# Minibinder mutations against PAI 1

A proline in a surface loop marks the site on the target, protease synthase and sporulation negative regulatory protein PAI 1 from Vibrionaceae. Around it lie exposed backbone, acidic side chains and an aromatic patch, all facing helices 3 and 4 of a 91-residue minibinder. Every structure here is predicted, and every change in binding is computed rather than measured.

Target sequence: MVNIRLAKSSDLPVLEQMMYELHNEHHVACPQHFKSAEAVMEEKRIADYLESPEGLVFVALCDHCCIGFVSGHFADLVSSVSKTVLMGSIDEFYVLSSYRGQGVGSQLFQRIEKEFEDYGVQQVFVEVWDFNQSAVKLYQKLGFSHHIHCLRKGIR

Starting binder: MTKLERYFRDLVDRFLDDDEDDDPREDEIKEELYDEFKDHLDLFEDFIYFLKKLASSFTDEEDEDYYRYRDFVRLARQVYREIKRERRKER

Modelled complex:
Amino acid sequence: MVNIRLAKSSDLPVLEQMMYELHNEHHVACPQHFKSAEAVMEEKRIADYLESPEGLVFVALCDHCCIGFVSGHFADLVSSVSKTVLMGSIDEFYVLSSYRGQGVGSQLFQRIEKEFEDYGVQQVFVEVWDFNQSAVKLYQKLGFSHHIHCLRKGIR
Amino acid sequence: MTKLERYFRDLVDRFLDDDEDDDPREDEIKEELYDEFKDHLDLFEDFIYFLKKLASSFTDEEDEDYYRYRDFVRLARQVYREIKRERRKER
């Protein structure tokens, strides 16, 4: 029932709406840390992924309606301290709340993972905010393990 | 159709028509892409975007063009990455 395909320019209005909903969920979850969705949308454009040579966007469709998306990119991960790795990065990942828990997220991941594999990606990375434990559990089921922990402490 | 779009269509026709009956060629296509774009990286970005749009128009996995254009996008991305690596080394 769910069809996964590459995003097209005609998908931009719905992708922009889902980007807004995603960042609004972050803002609502932790308003002291995350900018409003409006502020984020001034700086992050899903269209840039469509236009970039190394950008990827896939959409999930149910009955011709877009119900989720994943965005990501390829990169050489370059560091002064670690070996360079050709990596795939999962950057934005969203499923409409009424369609969650039905395998849509796993299908989106499998499709972008295949694209990474076909390109010769050596490792796939995703950054997940700590408040989003359901996403952490999903990625662990999909075979991800912890790589780096980013810890913070407030001062005054 | 814009002049840029016609140029890009002519490139696609040249690269894919040369492959029709002859088995060579990921290396040959990559060499041609490199030669065409090594000094014009911004133009190459526009070409890859054009290719991504073209590839996305083929949705039937039983259509040979579904795979053919996706493979071409993959090869173009590989050459683009190689050119970027060379420019990084030339700092």
């Amino acid at each position: 029932m769910v069809n996964i395909r590459l995003a097209k320019s005609s998908d931009l209005p719905v992708l922009e709406q889902m980007m807004y909903e995603l960042h609004n969920e972050h803002h609502v979850a932790c308003p002291q840390h995350f900018k409003s969705a409006e502020a984020v949308m001034e700086e992050k454009r899903i269209a840039d992924y469509l236009e970039s040579p190394e950008g990827l966007v896939f959409v999930a469709l149910c009955d011709h309606c877009c119900i989720g998306f994943v965005s990501g990119h390829f990169a050489d991960l370059v560091s002064s301290v670690s070996k360079t790795v050709l990596m795939g990065s999962i950057d934005e990942f969203y499923v409409l709340s009424s369609y969650r828990g039905q395998g849509v997220g796993s299908q989106l991941f499998q499709r972008i993972e295949k694209e990474f594999e076909d390109y010769g990606v050596q490792q796939v990375f995703v950054e997940v905010w700590d408040f989003n434990q359901s996403a952490v559990k999903l990625y662990q089921k999909l075979g991800f393990s912890h790589h780096i922990h980013c810890l913070r402490k407030g001062i005054r | 159709m814009t002049k840029l779009e016609r140029y890009f269509r002519d490139l696609v026709d040249r690269f894919l028509d040369d492959d029709e009956d002859d088995d060579p060629r990921e290396d040959e296509i990559k060499e041609e892409l490199y030669d065409e774009f090594k000094d014009h990286l911004d133009l190459f970005e526009d070409f890859i975007y054009f290719l991504k749009k073209l590839a996305s128009s083929f949705t039937d996995e039983e259509d040979e063009d579904y795979y053919r254009y996706r493979d071409f996008v993959r090869l173009a991305r590989q050459v683009y990455r190689e050119i970027k690596r060379e420019r990084r080394k030339e700092r």

At the start, binder E45, I48 and Y80 surround that proline, target P53, while binder K52 hydrogen-bonds to the nearby backbone. Each step mutates the incumbent, the best design so far, and is judged against it.

## Around the proline loop

Step 1 combines Y49R, Q78V and Y80K, and the calculation strongly disfavors it. In the incumbent, binder Y49 rests on target L50 and E51, Q78 on target Y119, and Y80 on target P53 and E54. The variant cannot be placed reliably, so its contacts are unknown. Trading aromatic rings for flexible, charged chains may remove important packing, but no mutation can be singled out. The starting design stays.

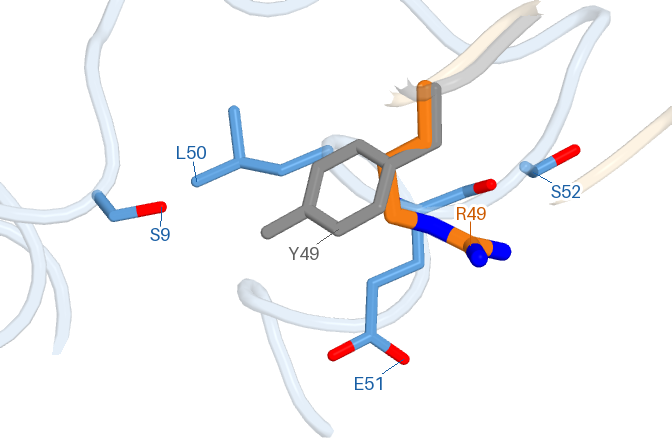
Y49R, overlaid on the earlier pose near target S9, L50, E51 and S52, with the old side chain gray, the new one orange and target residues blue. In every panel, a dashed line is a polar contact in that particular model; a bond that most other predictions lack is treated as absent in the text.

Step 2, with E45Q, Y66L and Y80A, is also heavily disfavored and is discarded. Beforehand, binder E45 and Y80 lie against target P53, and binder Y66 grazes target R111. Again the model finds no dependable arrangement. Both variants so far remove the Y80 ring, which suggests, without proving, that it helps seat the binder.

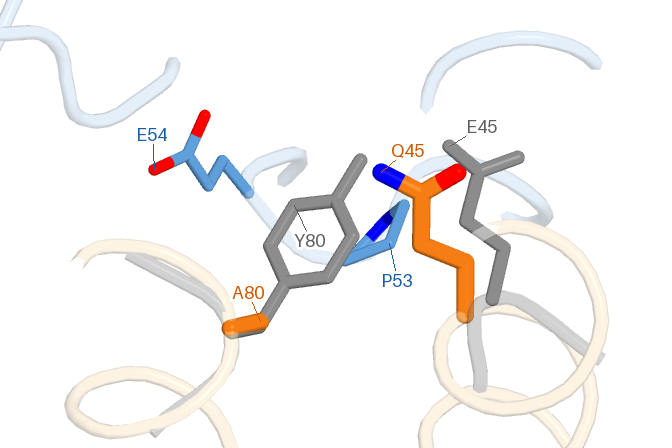
E45Q and Y80A, overlaid on the earlier pose beside target P53 and E54.

## Helix 3 and the following loop

Step 3 makes D42E, and the calculation is indifferent. Neither the aspartate nor the longer glutamate keeps contact with the target, so the extra reach finds no partner. The binder retains D42.

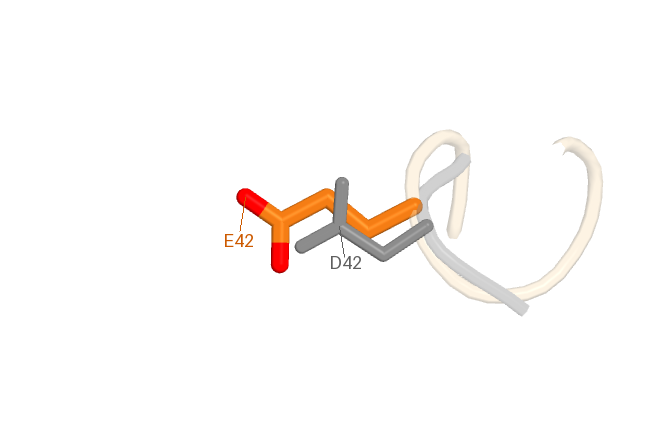
D42E, with no target residue close enough to draw.

Step 4, T59D, is favored by the calculation. The binder's loop threonine has no lasting partner, whereas aspartate forms a salt bridge with target K8. The gain plausibly comes from extending the interface onto a basic patch with a complementary charge. D59 joins the incumbent.

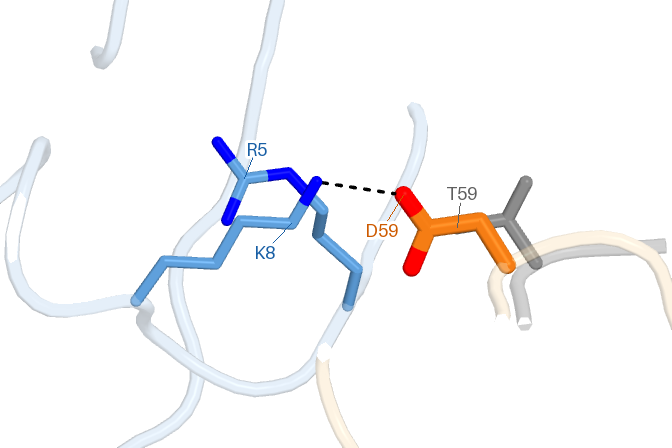
T59D beside target R5 and K8.

## Helix 4 and its neighbors

Step 5 tries Q78N, which leaves predicted binding about level. The shorter amide still leans on target Y119. Elsewhere, binder S56 meets target K8 and binder Y66 hydrogen-bonds to target R111, but binder R70 approaches the similarly charged target K114. These effects may cancel, and Q78 stays.

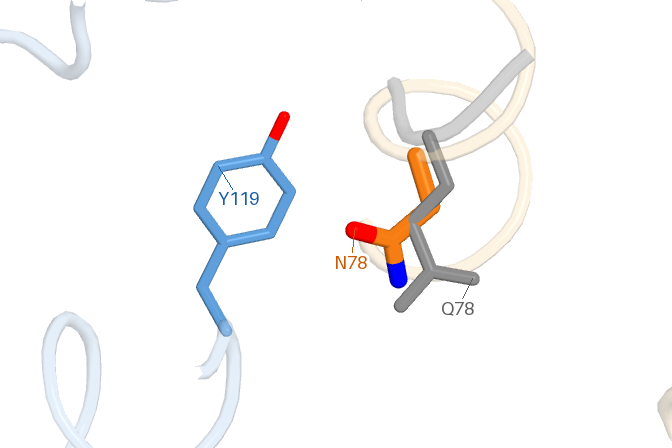
Q78N beside target Y119.

Step 6 brings I29V, R74V and Q78K, a set the calculation favors. Binder position 29 stays clear of the target. V74, like the arginine before it, only brushes target D118 and Y119, and now also E115. K78 preserves the packing against target Y119, and its charge may suit that acidic neighborhood. Farther away, binder S56 settles against target L6 and K8, and binder E61 against target R5. The contributions cannot be separated, and all three mutations carry forward.

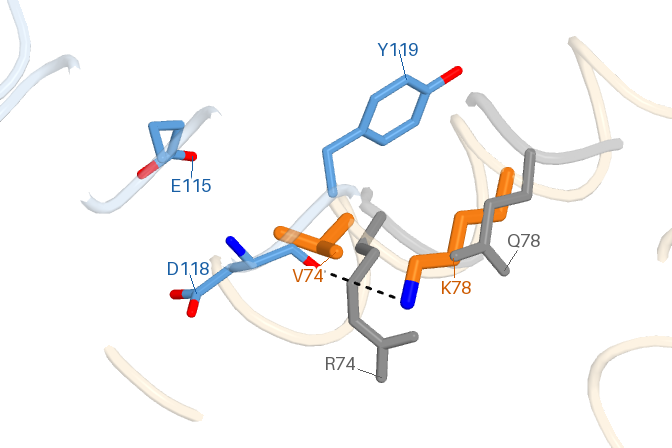
R74V and Q78K near target E115, D118 and Y119.

Step 7 introduces Y49L, K52Y and R70H, and comes out disfavored. Binder L49 keeps target E51 but lets go of L50. Y52 lies against target S9, L50 and E51, giving up the lysine's hydrogen bonds to the backbone of target Y49, L50, S52 and G55. H70 hydrogen-bonds to target S9, whereas the arginine bridges to target E115 and D118 despite positive charges nearby.

The pose shifts, and the bridge from binder D59 to target K8 breaks. A lysine's ammonium group can gather backbone carbonyls as a tyrosine cannot, which may explain part of the loss. The incumbent stands.

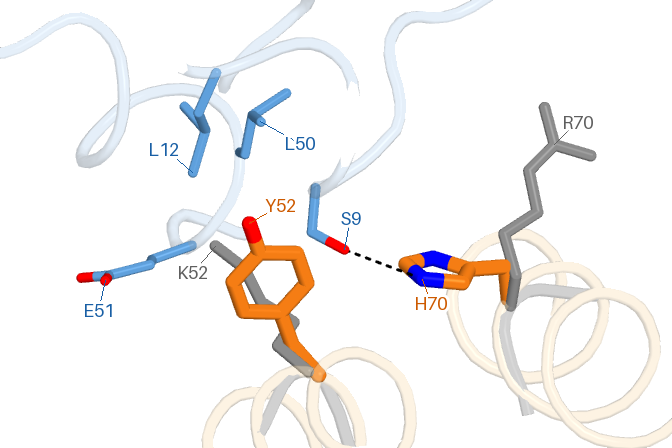
K52Y and R70H near target S9, L12, L50 and E51, with the old binder overlaid on the new pose.

Step 8 makes F15L, V73L and R77G, and the calculation favors the result. Binder position 15 remains off the interface, and L73 gains a light touch on target Y119. R77 has hydrogen bonds to the backbone of target P53 and G55, packing against F74 and Y119, and a salt bridge to E115, while glycine merely skims Y119. Meanwhile binder R81 moves its packing from target Y119 to F74. The contacts do not explain the gain, though removing a bulky arginine might relieve crowding. All three mutations are kept.

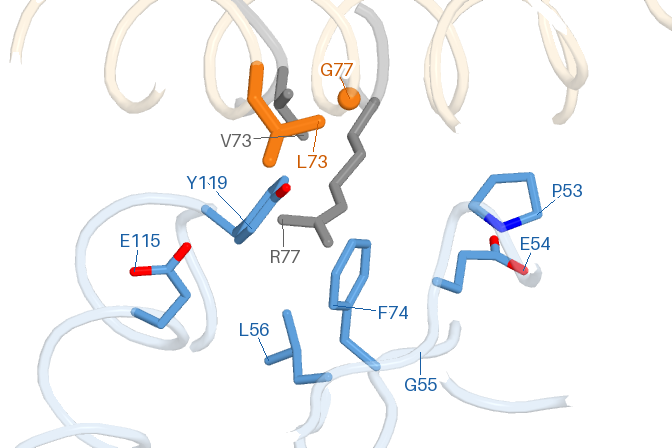
R77G and V73L among target P53, G55, F74, E115 and Y119.

Step 9 pairs D23P with R81M and is favored, becoming the incumbent. Binder position 23 has no steady contact in either form. M81 keeps the arginine's packing against target F74 and A75, while shedding contact with L86 and salt bridges to E54 and D76. Methionine may cover this nonpolar patch without the cost of stripping water from a charge. Proline may also stiffen its binder loop, so the credit is unresolved.

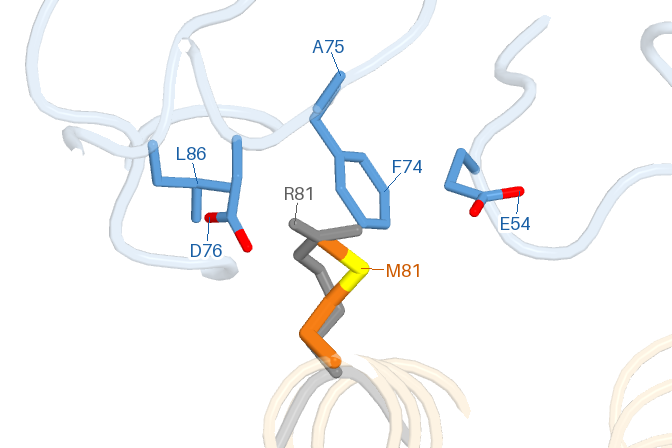
R81M with target E54, F74, A75, D76 and L86.

## Charged edges and outer surface

In step 10, E61G and R85N are together disfavored by the calculation. Binder E61 lies against target R5 and R111, bridges to R111 and hydrogen-bonds to the L6 backbone; glycine does none of this. N85 hardly reaches target D76, the arginine's salt-bridge partner. Binder D59 also loses its bridge to target K8, although M81 gains contact with target E54. Lost charge pairing at either edge is a likely cause, and neither mutation is kept.

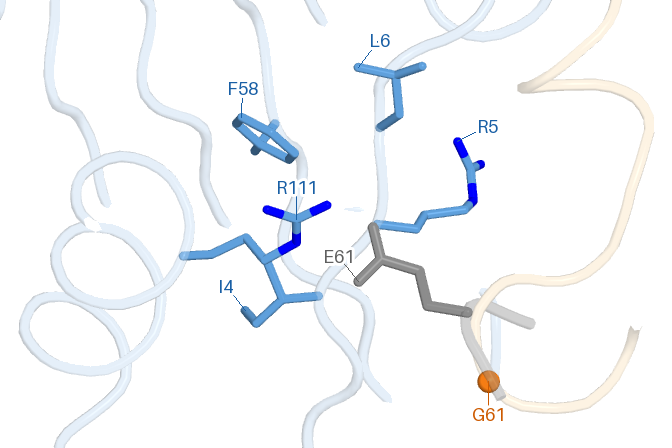
E61G near target I4, R5, L6, F58 and R111.

Step 11, D27E, makes no appreciable difference to the calculation. Neither acid engages the target from this position on binder helix 2, and D27 remains.

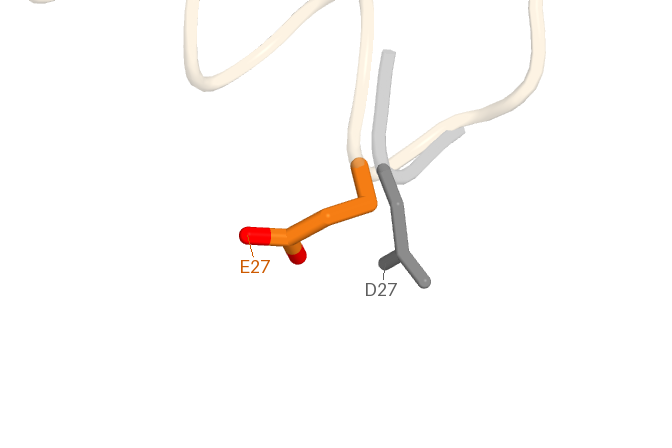
D27E, with no target residue within drawing range.

## Beside target K8 and S9

Step 12 combines S56E, Y66F and F72L, and is neither favored nor disfavored. Binder S56 sits against target L6 and K8; glutamate keeps K8, leaves L6 and hydrogen-bonds to the S9 backbone. F66 lacks the tyrosine's hydrogen bond to target R111, and position 72 stays out of contact. Binder K53 gains a hydrogen bond to target S9 as binder Y49 slips off target L50. The incumbent is unchanged.

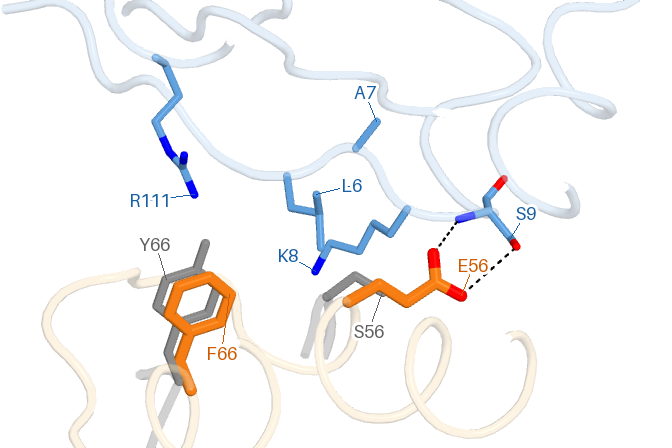
S56E and Y66F near target L6, K8, S9 and R111.

Step 13 couples S56E with V79A, and the calculation disfavors the pair. E56 again trades target L6 for hydrogen bonding to S9, while position 79 has no steady partner either way. Binder K53 reaches target S9 and R88 leans on target D76, but binder Y49 loses target L50 and K52 loses the backbone of target Y49. Both mutations are dropped.

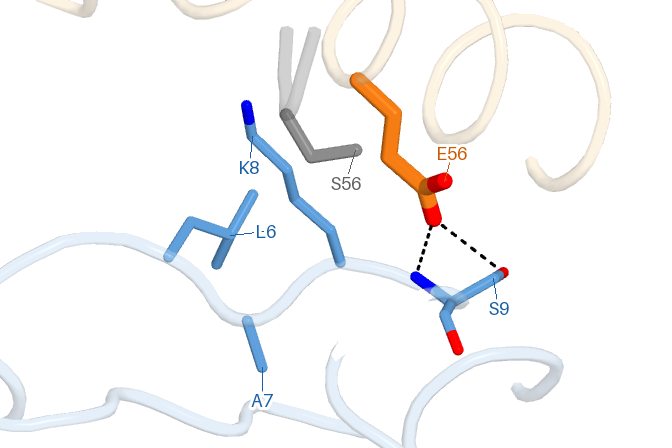
S56E beside target L6, A7, K8 and S9.

Step 14, P24A with S56E, is likewise disfavored and set aside. Binder position 24 remains away from the interface. E56 and K53 hydrogen-bond to target S9, while packing against target L6 and L50 is again lost.

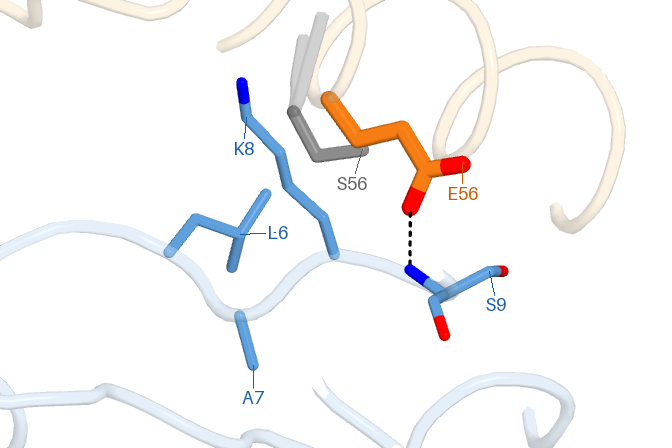
S56E facing target L6 through S9.

Step 15 joins D27E, E45A and S56E, and is disfavored by the calculation. Binder E27 finds no partner, A45 still touches target P53, and E56 moves from target L6 to S9 while keeping K8. Despite some new contacts, binder K52 loses the backbone of target Y49, Y66 its bond to target R111, and R85 its packing on target D76. The incumbent holds.

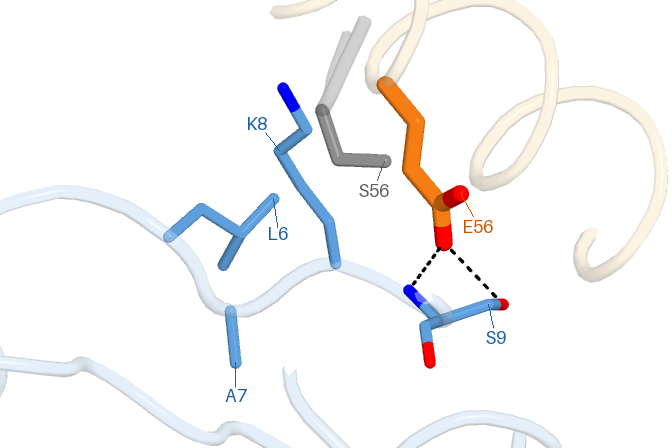
S56E with target L6, A7, K8 and S9 alongside.

Step 16 makes S56E alone, and the calculation disfavors it. Binder E56 and K53 gain hydrogen bonds to target S9, but position 56 leaves target L6 and binder Y49 leaves target L50. Here the cost belongs to the glutamate, which may be too bulky for the close fit serine allows. The level outcome of step 12 suggests that Y66F, F72L or both offset that cost, though the contacts do not show how. S56 stays.

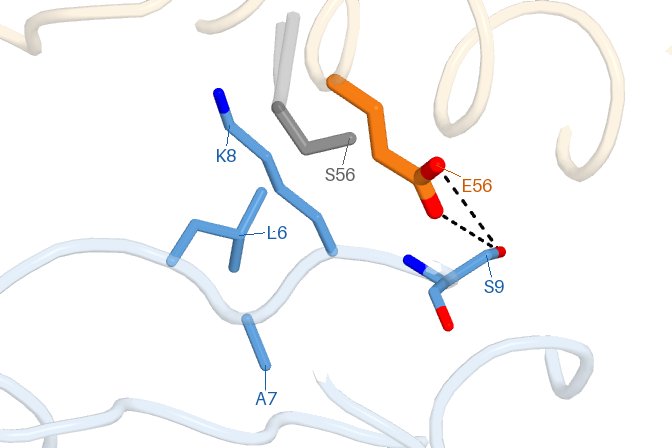
S56E next to the target segment from L6 to S9.

## What the target wants

The best design is the one from step 9, strongly favored over the start and with a confidently predicted interface. It carries F15L, D23P, I29V, T59D, V73L, R74V, R77G, Q78K and R81M.

Final binder: MTKLERYFRDLVDRLLDDDEDDPPREDEVKEELYDEFKDHLDLFEDFIYFLKKLASSFDDEEDEDYYRYRDFLVLAGKVYMEIKRERRKER

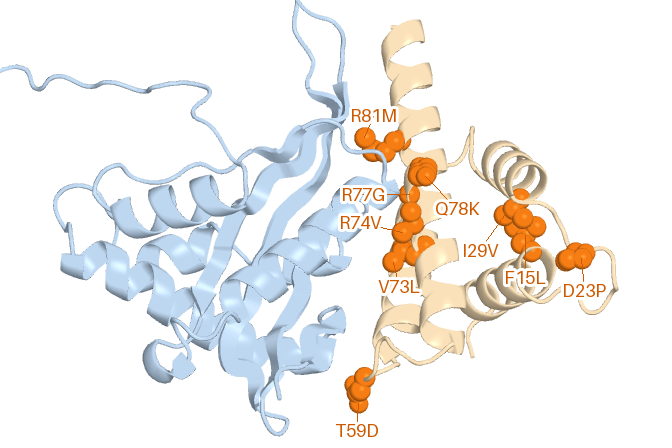
The final complex, with the target pale blue, the binder pale orange and side chains that differ from the start as orange spheres.

At the center, the predictions favor enclosing target P53 with binder E45, I48 and an aromatic Y80. Binder Y49 covers target L50 and E51, and K52 donates hydrogen bonds to the adjoining backbone. On helix 4, they favor nonpolar contact from M81 to target F74 and A75, and from V74 and the K78 chain to target Y119, with glycine accepted at 77. These preferences are inferred from contacts and grouped mutations.

At the edges, the predictions favor complementary charge. Binder D59 pairs with target R5 and K8, and T59D is the only gain traced to a single mutation. Binder E61 pairs with target R111, R70 with target E115 and D118, K84 with target E54, and R85 and R88 with target D76.

For predicted binding, keep the small serine at binder position 56 and avoid glutamate there. Be wary of removing the rings at 49 and 80, the lysine at 52 or the edge salt bridges, since every variant that replaces those rings, that lysine or the charges at 61, 70 and 85 is disfavored.